Scientist: This site on a nicotinamidase-related amidase from Actinomycetes mixes aromatic and aliphatic patches with many charged side chains. How does a 64-residue minibinder cover the greasy parts while leaving the polar groups satisfied?

The target is: MTTALILIDLQEWVVERYAPDGGTAAARAAERARRSFRRSGDLVVHVRHLALDGSDGGPGSATTRFVDEVTVEDGEPVVDKYDRSAFAGTALHDTLRAHAVDDVVLAGLVTEGGIASTAVDALRLGYEVSVLLPAIAANTPEGHRRTLDDLRDRGVTLRA

The starting binder is: MTEEEFEKLLFSDLPPEEIAKKIFKVFERNSIGSDEFYKRLYLKAVKYFKDKGLSELTKYIPYV

Modelled complex:
């Protein structure tokens, strides 16, 4: 079984706008997970959301950058996405197949958005899917709980 | 919420800021669903605010 860690949208503008209360703590937990995955020799993929309408802060803004809490090292691909799912219109699936990945662990932002949509697509594509609970953050506490209940019912493993 | 109900919201006589807050709830509440459906809703909302010169309000659409 070959596992990859997928770090979704751990970016300054996403934290500020959609996960201001929990996004930084999630990023710190995601960085701890990244280091653990790299020690195990497992693939780490960073997903960056780029807003088609420029709402991500505008003119060449540094706000699209990943937060300082998360490191991007050599051998850790960066995938740019424009839709909620990290698979939609991206090379993520091809990248995972090239590394013979069977199992994905999701971390990042936000529970109700990119995490949920990516988890559903990963299941549809035949991956085993886990969500790393300390390393995700949501728009709201209610949305977080509701979304995680639905994902668990679909066969996603929720990991403490 | 149906696509018809979403259009009714966009073209209501509510203040644009209030419409934007309701849109946030639509996307937050319906986070799991057809990606194609939510992409259509997202694009409609972006067009609505752009046509009104209120593109800064698209930040209320958590399409991430």
């Amino acid at each position: 079984m070959t596992t990859a860690l997928i770090l979704i949208d751990l970016q300054e503008w996403v934290v500020e706008r959609y996960a201001p209360d929990g996004g930084t703590a999630a990023a710190r937990a995601a960085e701890r997970a990244r280091r653990s995955f790299r020690r195990s020799g497992d693939l780490v993929v960073h997903v960056r959301h780029l807003a088609l309408d420029g709402s991500d802060g505008g003119p060449g803004s540094a706000t699209t950058r990943f937060v300082d809490e998360v490191t991007v090292e050599d051998g850790e691909p960066v995938v740019d996405k424009y839709d909620r799912s990290a698979f939609a219109g991206t090379a993520l699936h091809d990248t995972l197949r090239a590394h013979a990945v069977d199992d994905v662990v999701l971390a990042g932002l936000v529970t109700e958005g990119g995490i949920a949509s990516t988890a559903v697509d990963a299941l549809r594509l035949g991956y085993e899917v886990s969500v790393l609970l300390p390393a995700i953050a949501a728009n709201t506490p209610e949305g977080h709980r509701r979304t995680l209940d639905d994902l668990r019912d679909r066969g996603v493993t929720l990991r403490a | 919420m149906t696509e018809e109900e979403f259009e009714k919201l966009l073209f209501s006589d509510l203040p644009p800021e209030e419409i934007a807050k309701k849109i946030f709830k639509v996307f937050e509440r319906n986070s799991i669903g057809s990606d194609e459906f939510y992409k259509r809703l997202y694009l409609k909302a972006v067009k609505y605010f752009k046509d009104k010169g209120l593109s800064e309000l698209t930040k209320y659409i958590p399409y991430v």

Colleague: We can take it trial by trial, comparing each variant with the parent, the best design up to that point. All the structures, and every verdict on whether binding improves, worsens or holds, are computed rather than measured.

Scientist: What happens with Y42F, in the binder's third helix?

Colleague: It comes out behind in the prediction, so the parent stays. Y42 only grazes the target's D53, and the variant has no reliable bound structure. Phenylalanine lacks just the hydroxyl, which suggests that this polar group matters more than the faint contact implies.

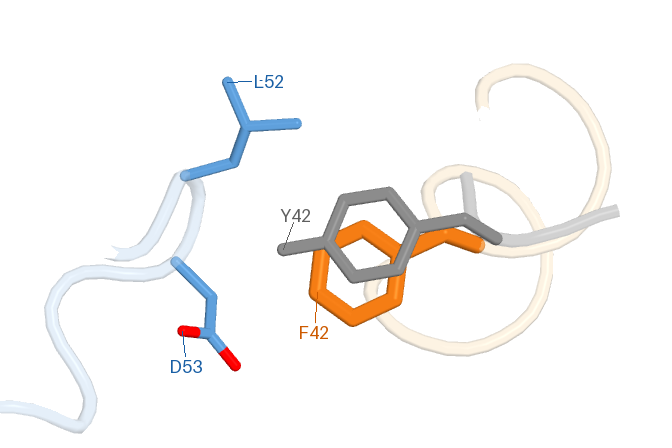
Y42F beside the target's L52 and D53, with the old side chain in gray, the new one in orange and target residues in blue. Only one of the repeated predictions is pictured each time, with dashes for its possible hydrogen bonds; some don't hold up in repeat predictions, and the text doesn't count them.

Scientist: And K59D, in the fourth helix?

Colleague: That change is expected to hurt and is dropped. K59 lies against the target's R17, and its backbone hydrogen-bonds to the target's Y18. An acid near arginine sounds attractive, but the variant cannot be placed with confidence. Perhaps aspartate is too short to replace lysine's contact.

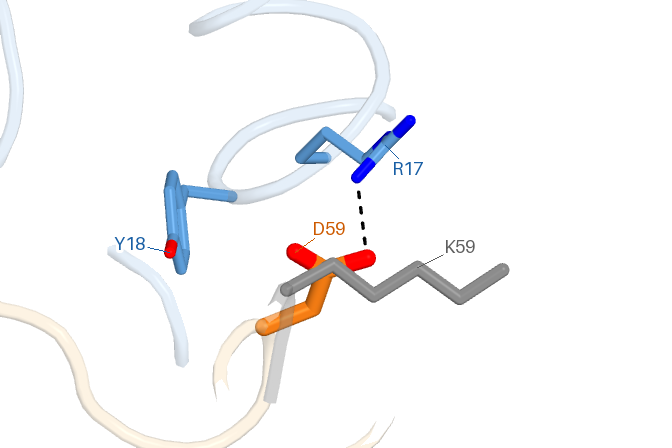
K59D with the target's R17 and Y18.

Scientist: What about S31L, in the loop after the second helix, together with D35N in the third?

Colleague: The pair makes a poorer predicted binder, and neither is kept. S31 sits against the target's E112 and hydrogen-bonds to its T147, while D35 is near a like charge, the target's D121. Leucine may be too bulky, or the aspartate may be useful despite that repulsion. With no trustworthy pose, the two cannot be separated.

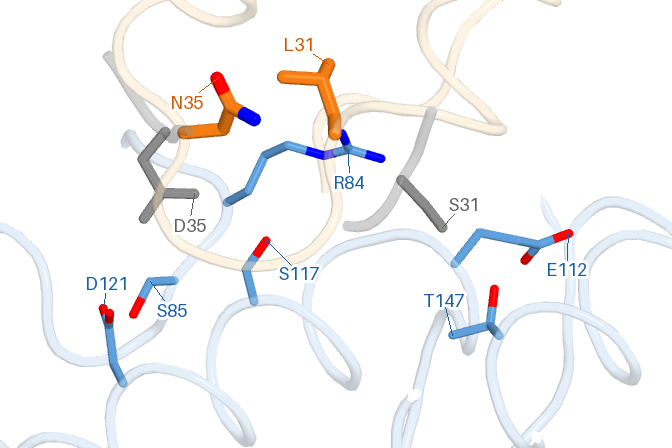
S31L and D35N laid onto the parent's pose, among the target's R84, S85, E112, S117, D121 and T147.

Scientist: How do S31A and I32L fare, side by side in that loop?

Colleague: They come out ahead in the prediction and give the new parent. A31 gives up the hydrogen bond to the target's T147, stays against E112 and gains a backbone hydrogen bond to R84. L32 keeps the target's D150 and L151 but trades A116 for V120 and R154. Nearby, the binder's E28 loses its salt bridge to the target's R146. Leucine's shape may suit this helical surface better, though the credit belongs to the pair.

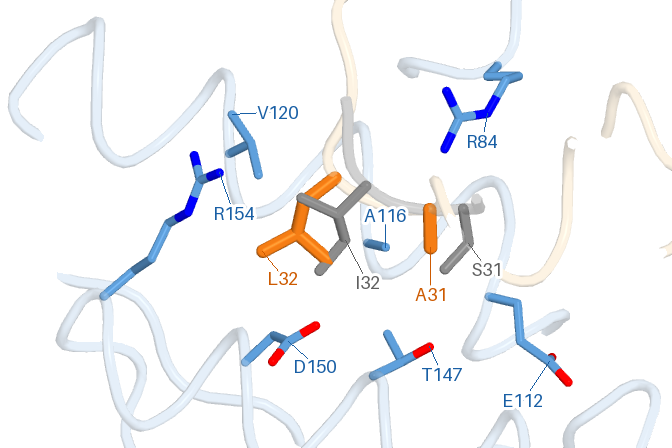
S31A and I32L with the target's R84, E112, A116, V120, T147, D150 and R154.

Scientist: Suppose E28I, in the second helix, is combined with Y42F.

Colleague: That is a far poorer predicted binder, so both are discarded. Although E28 is close to the target's acidic E112, it hydrogen-bonds to T140 and touches G143. The binder's Y42 now rests on the target's L52. The variant's placement is uncertain, but isoleucine cannot supply a side-chain hydrogen bond. That may add to the cost already seen for Y42F.

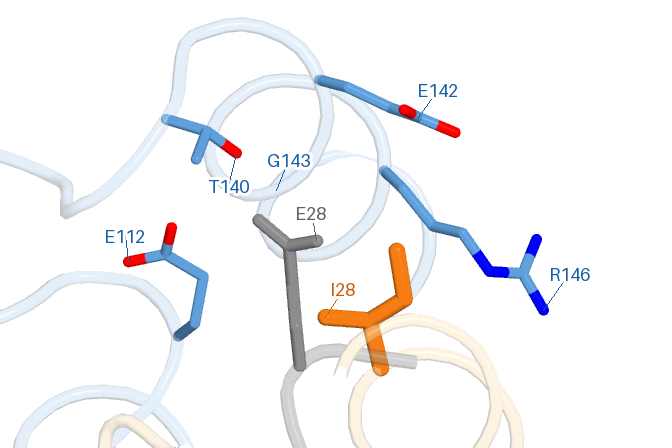
E28I near the target's E112, T140, E142, G143 and R146.

Scientist: What does K59M do?

Colleague: It falls behind in the prediction, and lysine stays. Methionine makes a backbone hydrogen bond to the target's Y18 but loses lysine's contact with R17. The binder's E28 regains its salt bridge and its L32 reaches the target's A116, so the contacts don't fully explain the result. Length alone seems insufficient at 59.

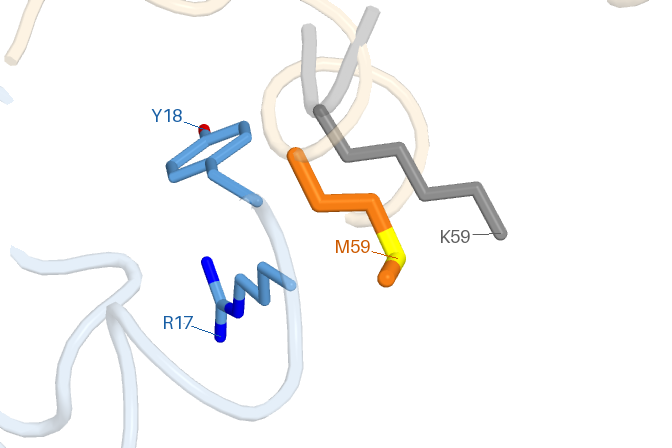
K59M beside the target's R17 and Y18.

Scientist: And its neighbor in the fourth helix, with T58K?

Colleague: That is expected to hurt badly and is not kept. T58 hydrogen-bonds to the target's D53. Lysine could in principle pair with that acid, yet no dependable complex emerges. A long, flexible side chain may overshoot a partner that a short hydroxyl reaches.

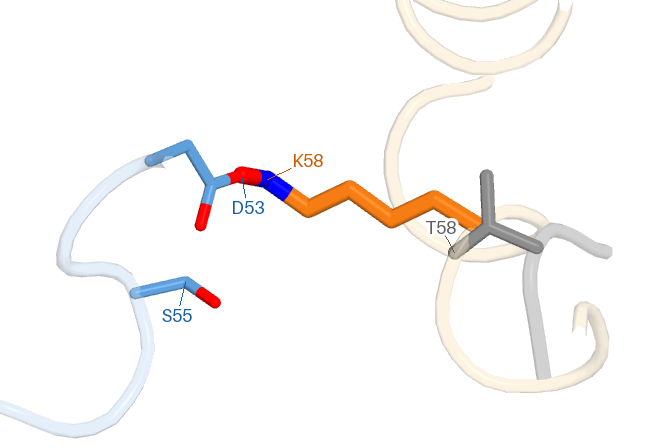
T58K with the target's D53 and S55.

Scientist: What about V64I, at the binder's C-terminus?

Colleague: Predicted binding is about level, so the parent keeps valine. Both residues nestle among the target's W13, Y18 and H49 and share a backbone hydrogen bond with its G114. Isoleucine also reaches the target's V14, while a backbone hydrogen bond to K81 disappears. The pocket appears to tolerate an extra carbon.

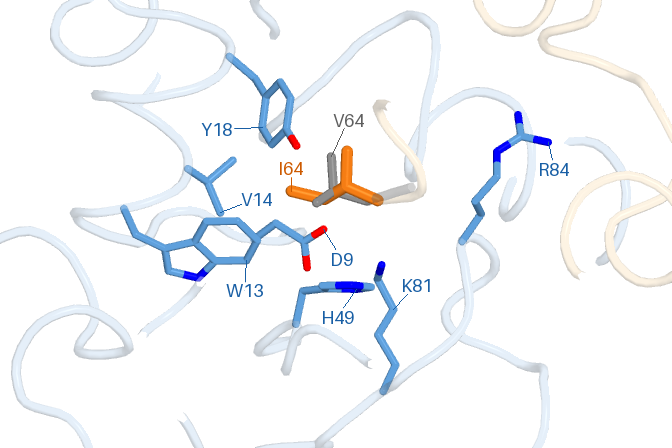
V64I among the target's W13, V14, Y18, H49 and K81.

Scientist: How does the trial pairing K59E with V64Y turn out?

Colleague: It lands far behind in the prediction, and the parent stands. With no credible pose, neither lysine's contact with the target's R17 nor valine's fit in the aromatic pocket has a known replacement. Tyrosine may be too large, and the other substitutions at 59 also fare poorly, so either change could be responsible.

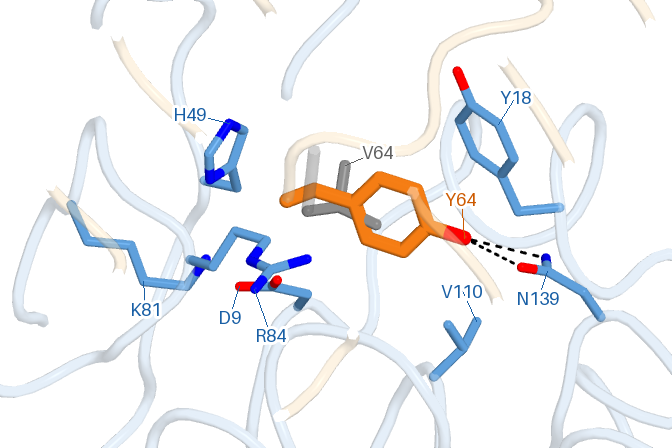
V64Y with the target's D9, Y18, H49, K81, R84, V110 and N139.

Scientist: Back in the third helix, what does Y38L do?

Colleague: It gives a far better predicted binder, which becomes the parent. Tyrosine and leucine both merely brush the target's R84, and the only gain is that the binder's A31 now meets the target's T147. That hardly explains so large an effect. Leucine might let the helix and adjoining loop settle better, but this is conjecture.

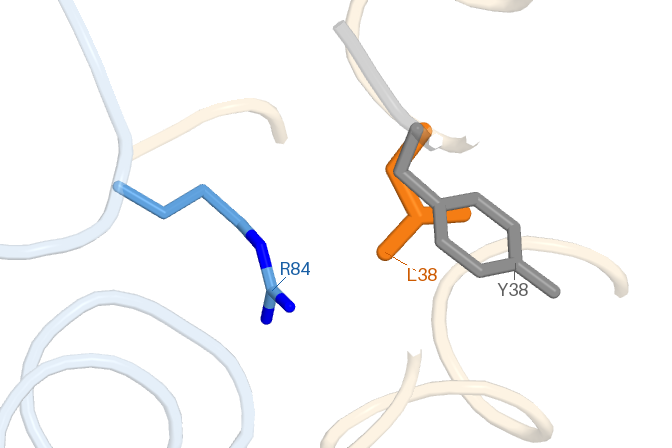
Y38L next to the target's R84.

Scientist: And the isomer there, L38I?

Colleague: It is expected to hurt, so leucine remains. Isoleucine makes fuller contact with the target's R84, while the binder's A31 loses the target's T147. Branching at the beta carbon is less favorable in a helix and could shift the loop. Closer contact at one position need not improve the whole interface.

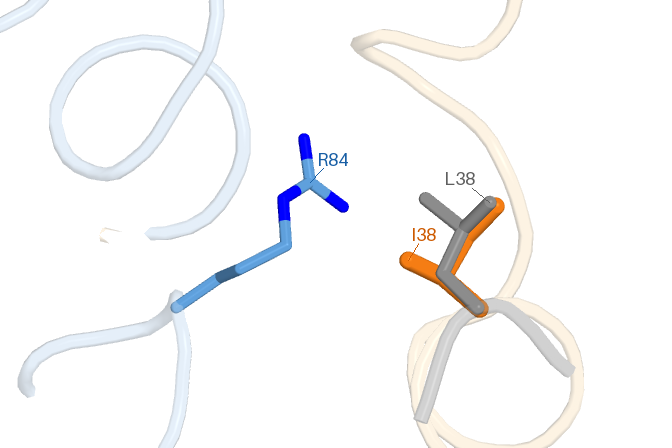
L38I next to the target's R84.

Scientist: What if L32I is combined with Y63N, in the binder's tail?

Colleague: The prediction puts that far behind, and neither carries forward. L32 covers the target's V120, D150, L151 and R154. Y63 lies against the target's D83 and R84, hydrogen-bonding to D83 and, through its backbone, to H49. The variant has no reliable placement. Losing the broad ring is a plausible cause, but the return to isoleucine may contribute.

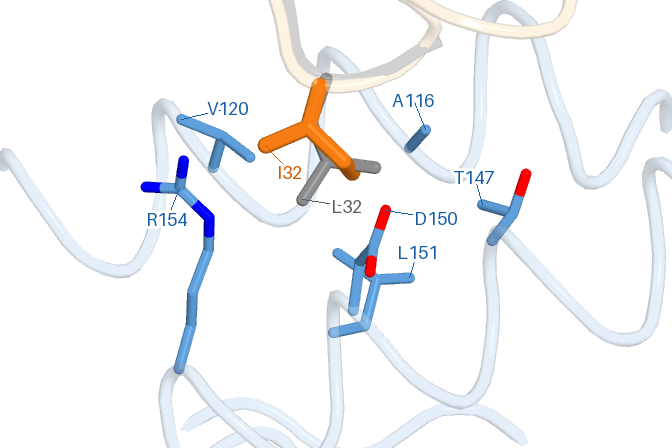
L32I among the target's A116, V120, T147, D150, L151 and R154.

Scientist: Also in the tail, how does P62K do?

Colleague: It is a much poorer predicted binder and is set aside. Proline rests on the target's Y18. Lysine leaves that ring for a salt bridge with the target's E112 and a hydrogen bond to N139. Meanwhile the binder's T58 switches from the target's D53 to R17, and K59 loses its contact with that arginine. The new polar bonds seem to come at the price of rearranging the neighbors.

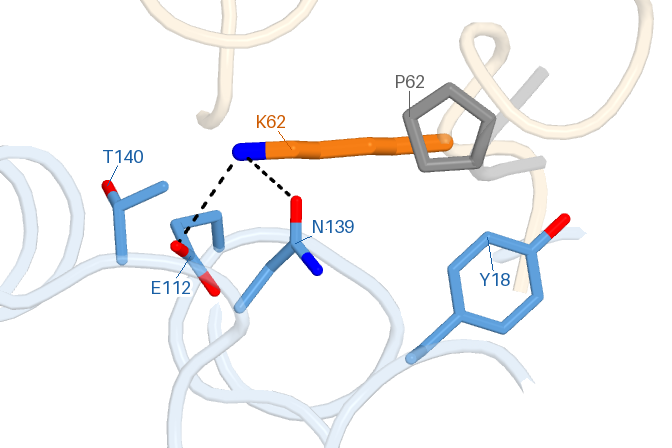
P62K with the target's Y18, E112, N139 and T140.

Scientist: And an aromatic residue, P62W?

Colleague: That too is expected to hurt greatly, so proline stays. Tryptophan keeps the target's Y18 and adds V110, E112 and N139. However, the binder's T58 and K59 lose their hydrogen bonds to the target's D53 and Y18, respectively. Both replacements disturb the preceding residues, suggesting that proline's rigid ring holds this stretch in shape.

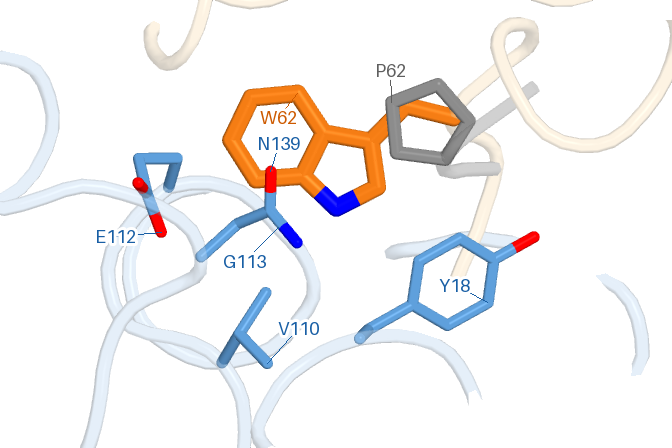
P62W with the target's Y18, V110, E112, G113 and N139.

Scientist: What comes of T58S together with V64I?

Colleague: They come out ahead in the prediction, and both enter the parent. Serine only skims the target's D53, where threonine makes a hydrogen bond, and isoleucine again adds the target's V14. The binder's D35 gains a hydrogen bond to the backbone of the target's R84 and is no longer close to D121. The binder's K39 and Y63 both reach the target's L52. V64I alone is level on an earlier parent, so serine or the combination may be responsible, but the different background leaves that open.

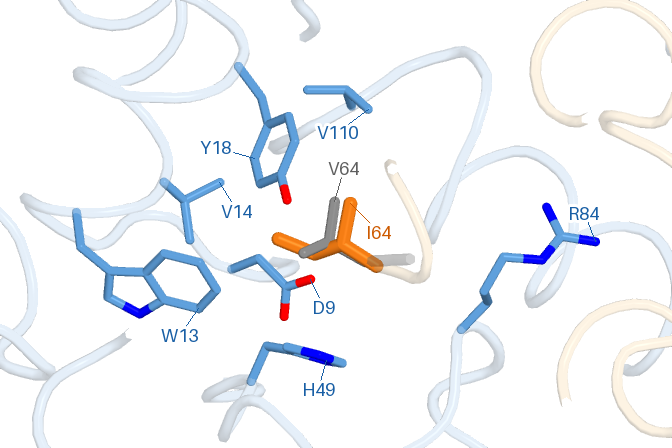
V64I among the target's W13, V14, Y18, H49 and V110.

Scientist: How about E28N?

Colleague: Predicted binding is essentially unchanged, and the parent keeps glutamate. Asparagine removes the like-charge encounter with the target's E112 and hydrogen-bonds to both E112 and R146. It gives up the bond to the target's T140, and the binder's D35 loses its bond to the target's R84 backbone. The gains and losses may cancel.

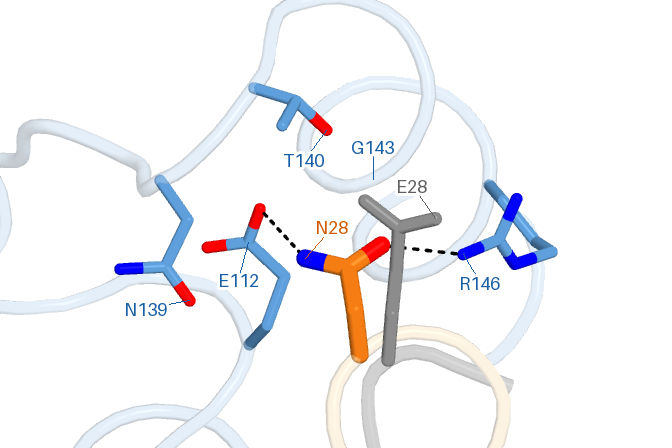
E28N near the target's E112, N139, T140, G143 and R146.

Scientist: Which design is best overall?

Colleague: The one carrying S31A, I32L, Y38L, T58S and V64I. It is a far better predicted binder than the start, and its interface is modelled with confidence.

Its sequence is: MTEEEFEKLLFSDLPPEEIAKKIFKVFERNALGSDEFLKRLYLKAVKYFKDKGLSELSKYIPYI

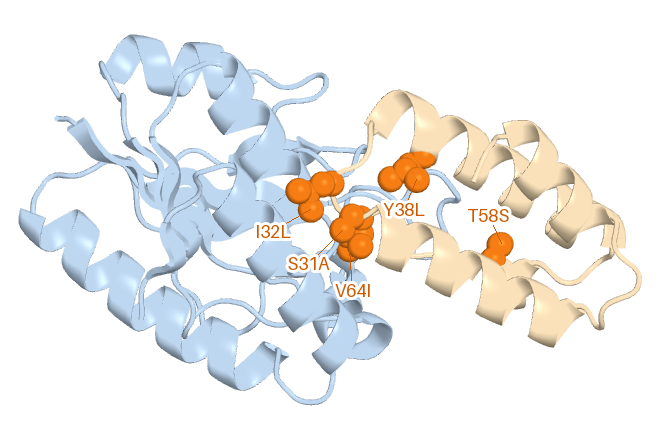
The whole final complex, with the target in pale blue, the binder in pale orange and the side chains that differ from the start as orange spheres.

Scientist: So what does this target want from a binder?

Colleague: The predictions favor two largely hydrophobic anchors. One is the binder's tail, with proline at 62 against the target's Y18, tyrosine at 63 across its L52, D83 and R84, and valine or isoleucine at 64 in the pocket lined by its W13, Y18 and H49. The other is the loop, where a small alanine at 31 meets the target's E112 and T147, paired with leucine at 32 against its V120 and L151.

Around them, the favored binder residues are mostly polar. Glutamate or asparagine serves at 28, D35 and K39 form salt bridges with the target's R84 and D83, and Y42 hydrogen-bonds to its D53. Position 58 does best with a short hydroxyl side chain and 59 with lysine. Leucine is preferred at 38, though it scarcely meets the target.

The predictions argue against lysine at 58, an acid or methionine at 59, removing the hydroxyl at 42, and trading the proline at 62 for a larger residue. A nearby opposite charge or an extra contact is a poor reason for a change that unsettles the rest of the interface.